The target was an HTH arsR-type domain-containing protein from Candidatus Uhrbacteria bacterium RIFCSPLOWO2_01_FULL_47_24.

Target sequence: MKELTKCLKALANERRLRILQELAKHEPLPINRVAKRIGLSLKSTSKHIQKLVECDFICRKQSSLWIWCTLNRQHPILQSLLKHFKK

Starting minibinder: DYIARFLKNLNPKKAVNDEDYVKSFIDRFYAEAKKQGDPDMTPKVADTLADVLPAIAAILIAQGQGNGDEEDDDDDQ

Computed backbone of the complex, before any changes:
């Protein structure tokens, strides 16, 4: 219950939905490119991405100087969300 | 926290199969978010959540949190 409440809160934000949408189109993306695509600061984007990582929607991997973001496409909530984005 | 309250009141068995139930639930959820002054809740977000709610409900069923109790459906304690 607590985990799903956190996930619902994470998805109830238009900016975080935009992040997921941009990754759906263009993953993998480094976090600075995500910030550019959604028009937010790197700090604000990092906070949003952290909330999505905590729900297992996004996977982060540090490679050299960059943190790379991909979607956890096997997550059943994310699968439904991606289907909605194609409408 | 209105989000936690609404999720606790969700009937997962209905939410996975009954589109009218899902729409009604999300309409009430959206109305409460507006009443609470939540700036992040927009019509687009509500529409998105309506499409996602069945998946959330399916997870609740699999975790046993919507089975009349928190474990199973109809033949468990």
């Amino acid at each position: 219950m607590k985990e799903l409440t956190k996930c619902l809160k994470a998805l109830a934000n238009e900016r975080r939905l935009r992040i997921l949408q941009e990754l759906a189109k263009h993953e993998p993306l480094p976090i600075n490119r995500v910030a550019k695509r959604i028009g937010l600061s790197l700090k604000s984007t990092s906070k949003h991405i952290q909330k999505l990582v905590e729900c297992d929607f996004i996977c982060r991997k540090q490679s050299s100087l960059w943190i790379w973001c991909t979607l956890n496409r096997q997550h059943p909530i994310l699968q439904s969300l991606l289907k909605h984005f194609k409408k | 926290d209105y989000i936690a309250r609404f999720l606790k009141n969700l009937n997962p068995k209905k939410a996975v199969n009954d589109e009218d139930y899902v729409k009604s639930f999300i309409d009430r959820f959206y109305a409460e978010a507006k009443k609470q002054g939540d700036p992040d809740m927009t019509p687009k977000v509500a529409d998105t959540l309506a499409d996602v709610l069945p998946a959330i409900a399916a997870i609740l069923i699999a975790q046993g949190q919507g089975n009349g109790d928190e474990e199973d459906d109809d033949d468990d304690q």

All structures and binding changes described here were computational predictions, and none was measured.

The first candidate carried D40→E + Q65→E, both in binder loops. D40 had hydrogen-bonded to target N13, while Q65 had no lasting contact. In a word, the predicted effect was neutral, and the starting design remained the reference. E40 lost that hydrogen bond but gained a salt bridge to target R15 and a backbone hydrogen bond with E14, perhaps an even trade. E65 only grazed target M1.

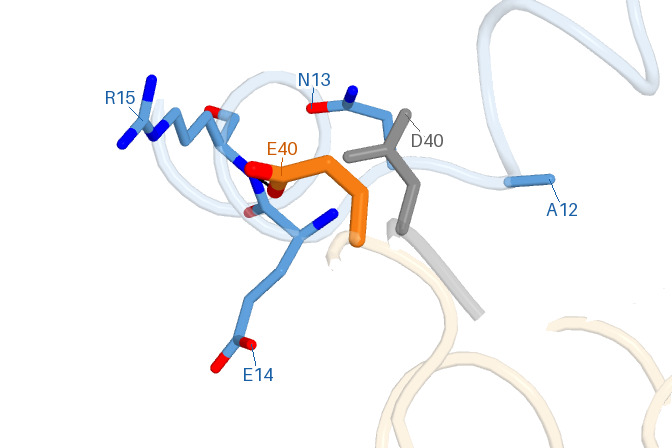
D40→E near target N13, E14 and R15, with the old side chain gray, the new one orange and target residues blue. Here and below, any dashes link polar atoms that lie close in one sampled model; the text counts only contacts that most of the models share.

L49→R replaced a leucine in binder helix 4 that rested against target L8, L11 and A12. The bottom line was far poorer predicted binding. The complex could not be modelled with confidence, plausibly because this nonpolar patch offered nothing to compensate for burying a charge.

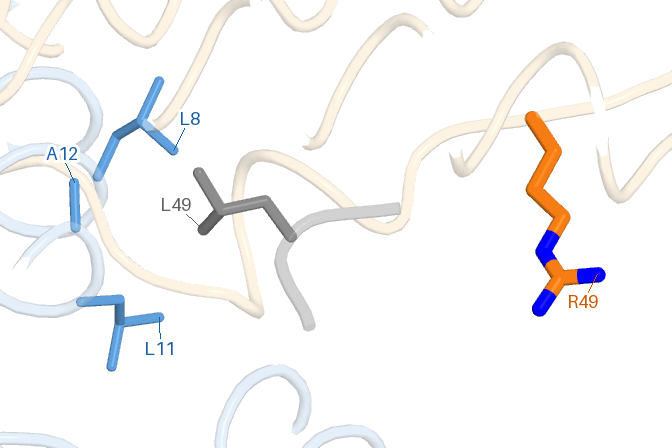
L49→R, overlaid on the reference pose, with target L8, L11 and A12.

L7→D + I56→R altered binder helices 1 and 4, where L7 had touched target M1, L4 and T5, and I56 had touched I77. With this pair, engagement was predicted to be severely impaired. No reliable pose emerged. Both edits put charges into hydrophobic contacts, and either could have been responsible.

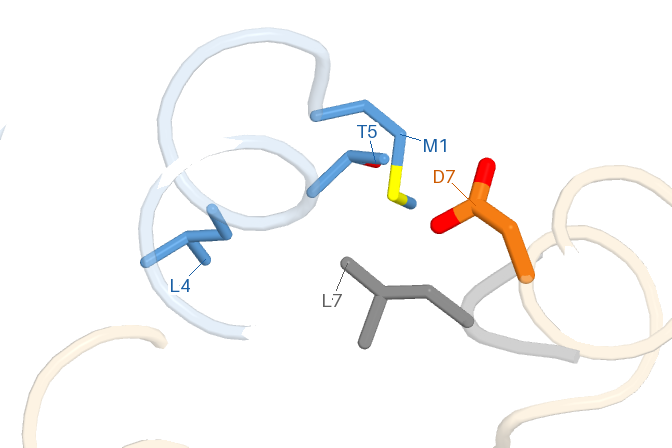
L7→D, overlaid on the reference pose, with target M1, L4 and T5.

Q65→N shortened a binder loop residue that had no persistent partner on the target. Its computed effect was best summed up as neutral. N65 also stayed clear of the target, so there was probably little to gain or lose.

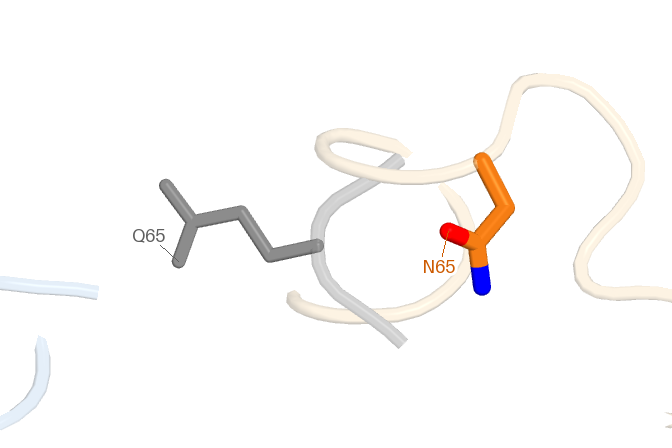
Q65→N, with the old binder overlaid on the new pose and no target residue near enough to draw.

T48→Q changed a helix 4 threonine that lay against target L17 and H84 and hydrogen-bonded to the latter. The net result was poorer predicted binding. Q48 still touched both residues, but the hydrogen bond disappeared, as did the salt bridge from binder D51 to target K87. The longer polar side chain may have fitted this site badly.

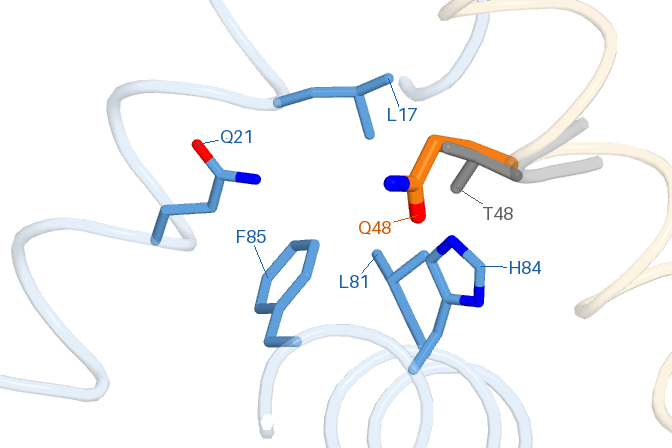
T48→Q among target L17, Q21, L81, H84 and F85.

Q65→D placed an acid at the loop position where glutamine had made no stable contact. Engagement with the target was expected to be preserved. D65 found no regular partner either, consistent with a position outside the interface.

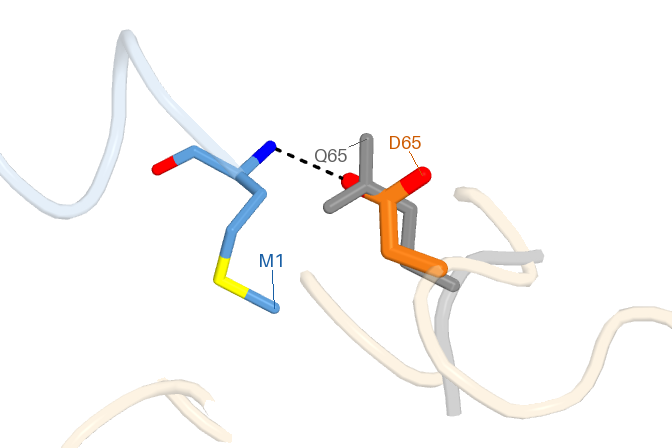
Q65→D, shown with target M1.

I3→M + T48→V replaced a helix 1 isoleucine touching target L8 and K9, and the threonine beside target L17 and H84. In a word, predicted binding was better, and this candidate became the reference. M3 contacted K9 and A12, while V48 gave up the hydrogen bond to H84 but added contact with target L81. Valine, similar to threonine in size but nonpolar, may have suited the flanking leucines, although the two edits' contributions could not be separated.

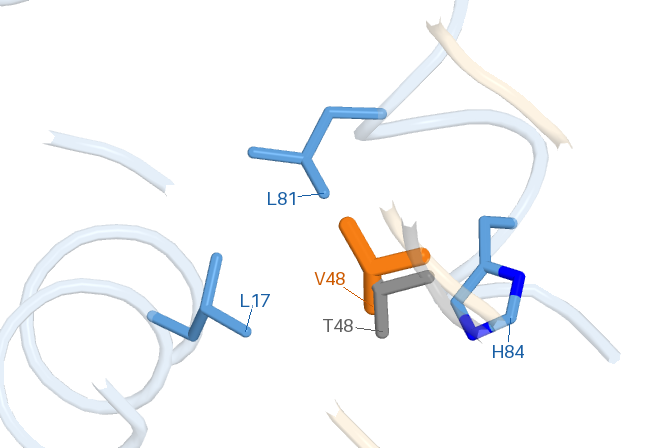
T48→V with target L17, L81 and H84.

D73→E lengthened a residue in the binder's acidic tail that made no sustained contact with the target. Overall, predicted binding was essentially unaffected. E73 kept the charge and likewise stayed out of the interface.

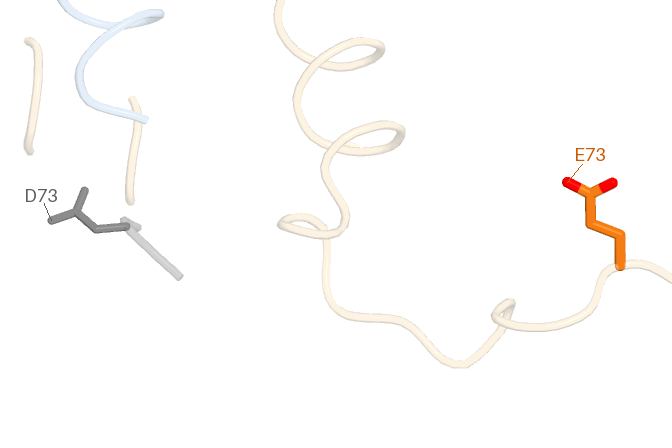
D73→E, with the old binder overlaid on the new pose and no target residue within drawing range.

F29→D replaced an aromatic residue in binder helix 3 that leaned on target L8. With this edit, modelled engagement was greatly impaired. D29 made no lasting contact, and binder L49 also lost L8, which met binder F6, L7 and I56 instead. The rearrangement suggested that a small charged residue had disrupted the hydrophobic cluster around L8.

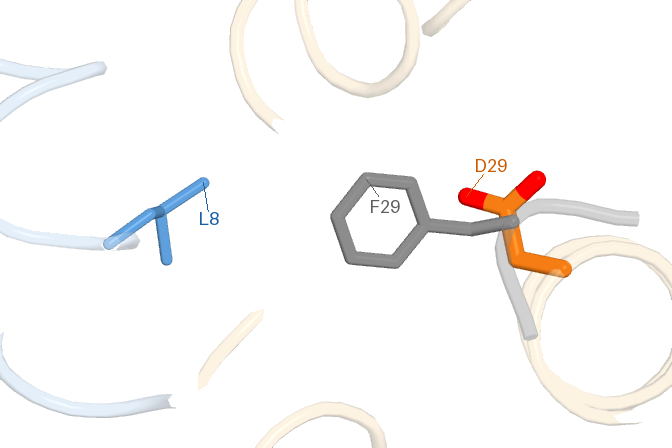
F29→D beside target L8.

L7→V shortened the binder leucine adjoining target M1, L4 and T5. The one-word summary of the prediction was worse. V7 kept M1 and T5 but exchanged L4 for L8. Its shorter reach, or valine's weaker preference for helices, may have been the cause.

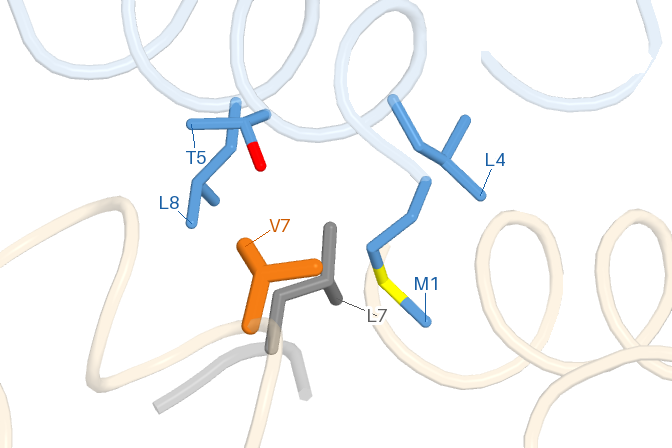
L7→V with target M1, L4, T5 and L8.

M3→K + D40→L replaced the methionine touching target K9 and A12 and the aspartate hydrogen-bonded to target N13. The upshot was weaker predicted binding. K3 hydrogen-bonded to the A12 backbone but brought its positive charge near target R16. L40 touched N13 and R15 and made a backbone hydrogen bond with E14, but lost the bond to N13. Binder L7 also shifted off M1 and L4, and F29 off L8. Repulsion and the lost bond were both plausible causes.

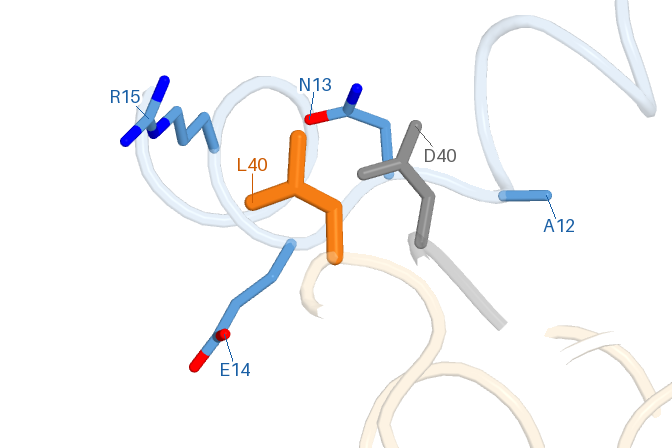
D40→L near target A12, N13, E14 and R15.

D40→N swapped the acid hydrogen-bonded to target N13 for an amide of similar size. Engagement was predicted to be enhanced, and the candidate became the reference. N40 kept the bond, and binder K44 gained contact with target E14. Removing a negative charge near E14 while retaining the short reach to N13 may have helped.

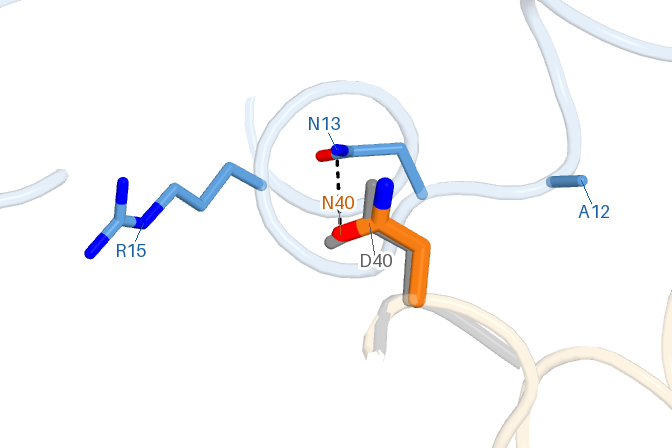
D40→N near target A12, N13 and R15.

L7→M + N40→Q changed the binder's contact with target M1, L4 and T5 and its hydrogen-bonding partner for N13. Put simply, the computed outcome was worse. M7 kept those contacts and added L8. Q40 bonded to the backbone of target E14 and R15 instead of to N13, while binder T42 and K44 both lost interactions with E14. The longer amide may have displaced the loop, but neither edit was tested alone.

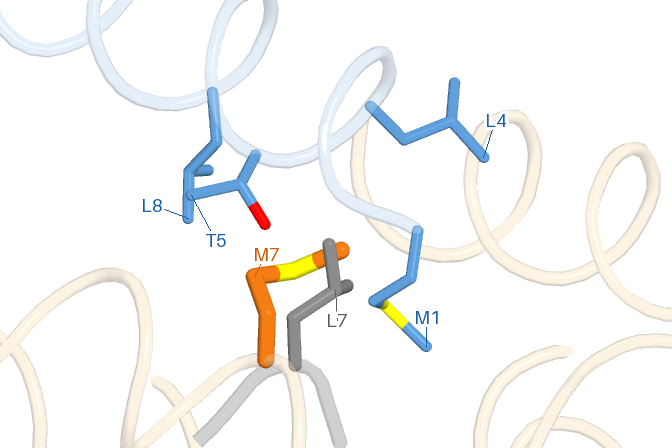
L7→M with target M1, L4, T5 and L8.

M3→R replaced a methionine that, in the current reference, lay across target L8, K9 and A12. The bottom line was much poorer predicted binding. R3 retained only K9, bringing like charges together, and the binder's hydrogen bonds from N40 to N13 and from T42 to E14 were lost. As with lysine earlier, a positive charge appeared ill-suited to this basic neighborhood.

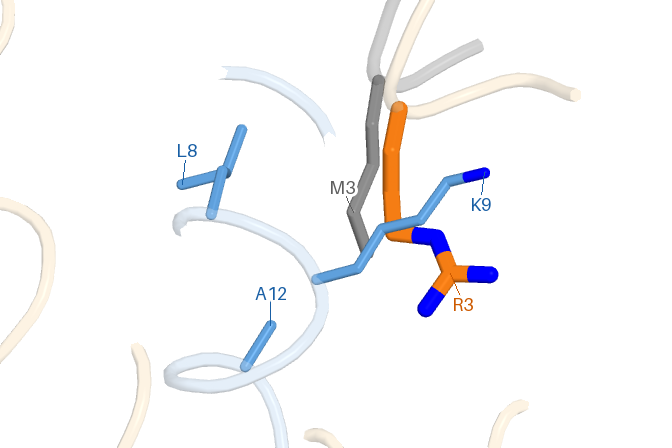
M3→R with target L8, K9 and A12.

F29→M exchanged the ring touching target L8 for a flexible nonpolar chain. With this edit, the binder was expected to engage the target better, and it became the reference. M29 kept the L8 contact, and binder I56 now also reached target L4. Unlike aspartate, methionine preserved the hydrophobic character and may have let the helices settle more closely.

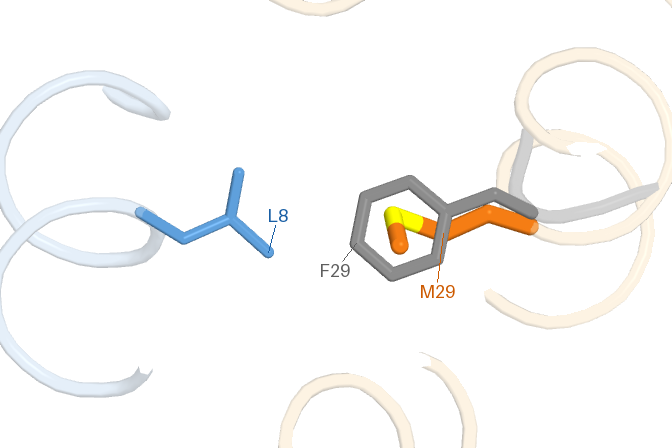
F29→M beside target L8.

D51→Q altered a helix 4 acid that hydrogen-bonded to target H84 and formed a salt bridge with K87. In short, predicted binding was worse. Q51 still touched H84 and hydrogen-bonded with target S80 through the backbone, but both original polar interactions were gone, and binder V48 lost contact with H84. The negative charge probably mattered here.

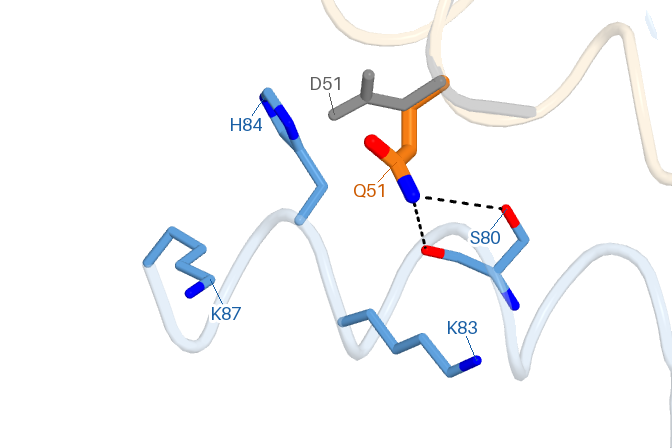
D51→Q with target S80, K83, H84 and K87.

E19→P + K44→A changed a helix 3 residue with no consistent target contact and the helix 4 lysine resting against target E14. On balance, computed binding was about the same, and the reference was retained. P19 remained outside the interface and A44 only brushed E14, suggesting that the lysine's contact contributed little.

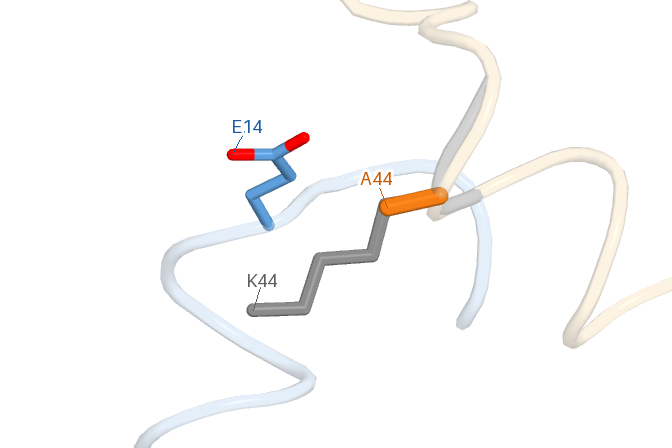
K44→A beside target E14.

L49→F + D51→V replaced the leucine then touching target L8 and the acid paired with target H84 and K87. With both edits, engagement was predicted to be impaired. F49 reached L8, L11 and A12, whereas V51 touched H84 without a hydrogen bond or salt bridge. Binder M3 lost A12, M29 lost L8, and N40 lost its bond to N13. Crowding by the ring, removal of the acid, or both could have outweighed the added contacts.

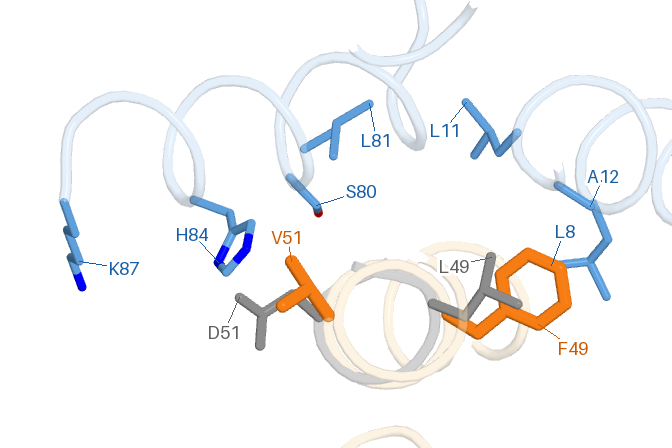
L49→F + D51→V with target L8, L11, A12, S80, L81, H84 and K87.

The best design overall carried I3→M + F29→M + D40→N + T48→V. It had a confidently modelled interface and was predicted to bind far better than the starting design.

Final sequence: DYMARFLKNLNPKKAVNDEDYVKSFIDRMYAEAKKQGDPNMTPKVADVLADVLPAIAAILIAQGQGNGDEEDDDDDQ

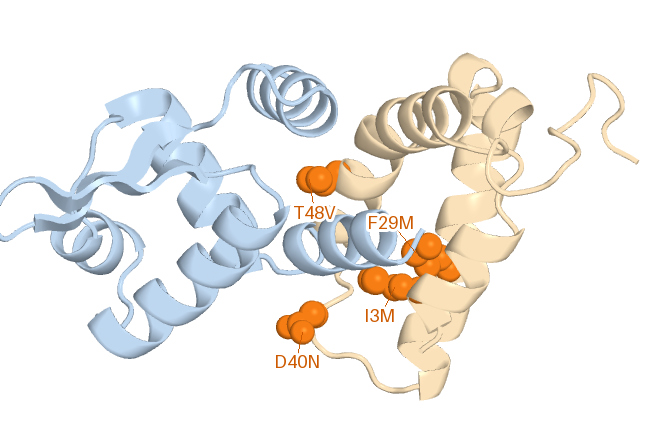
The final complex, with the target pale blue, the binder pale orange and side chains differing from the start as orange spheres.

The predictions favored nonpolar coverage of target M1, L4, L8, A12, L17, I77 and L81. On the binder, this meant leucine at 7 and 49, methionine at 3 and 29, and valine at 48, alongside the unchanged V45, V52, I56, I59 and L60. Around this patch, they favored short polar side chains: asparagine at 40 for target N13, and aspartate at 51 for H84 and K87. Binder D1 and T42 also paired with target K9 and E14, respectively, but were never varied. Binder positions 19, 44, 65 and 73 tolerated the edits tried. The predictions argued against charges in the hydrophobic patch, a basic residue at 3, a shorter side chain at 7, a long polar one at 48, and loss of the acid at 51.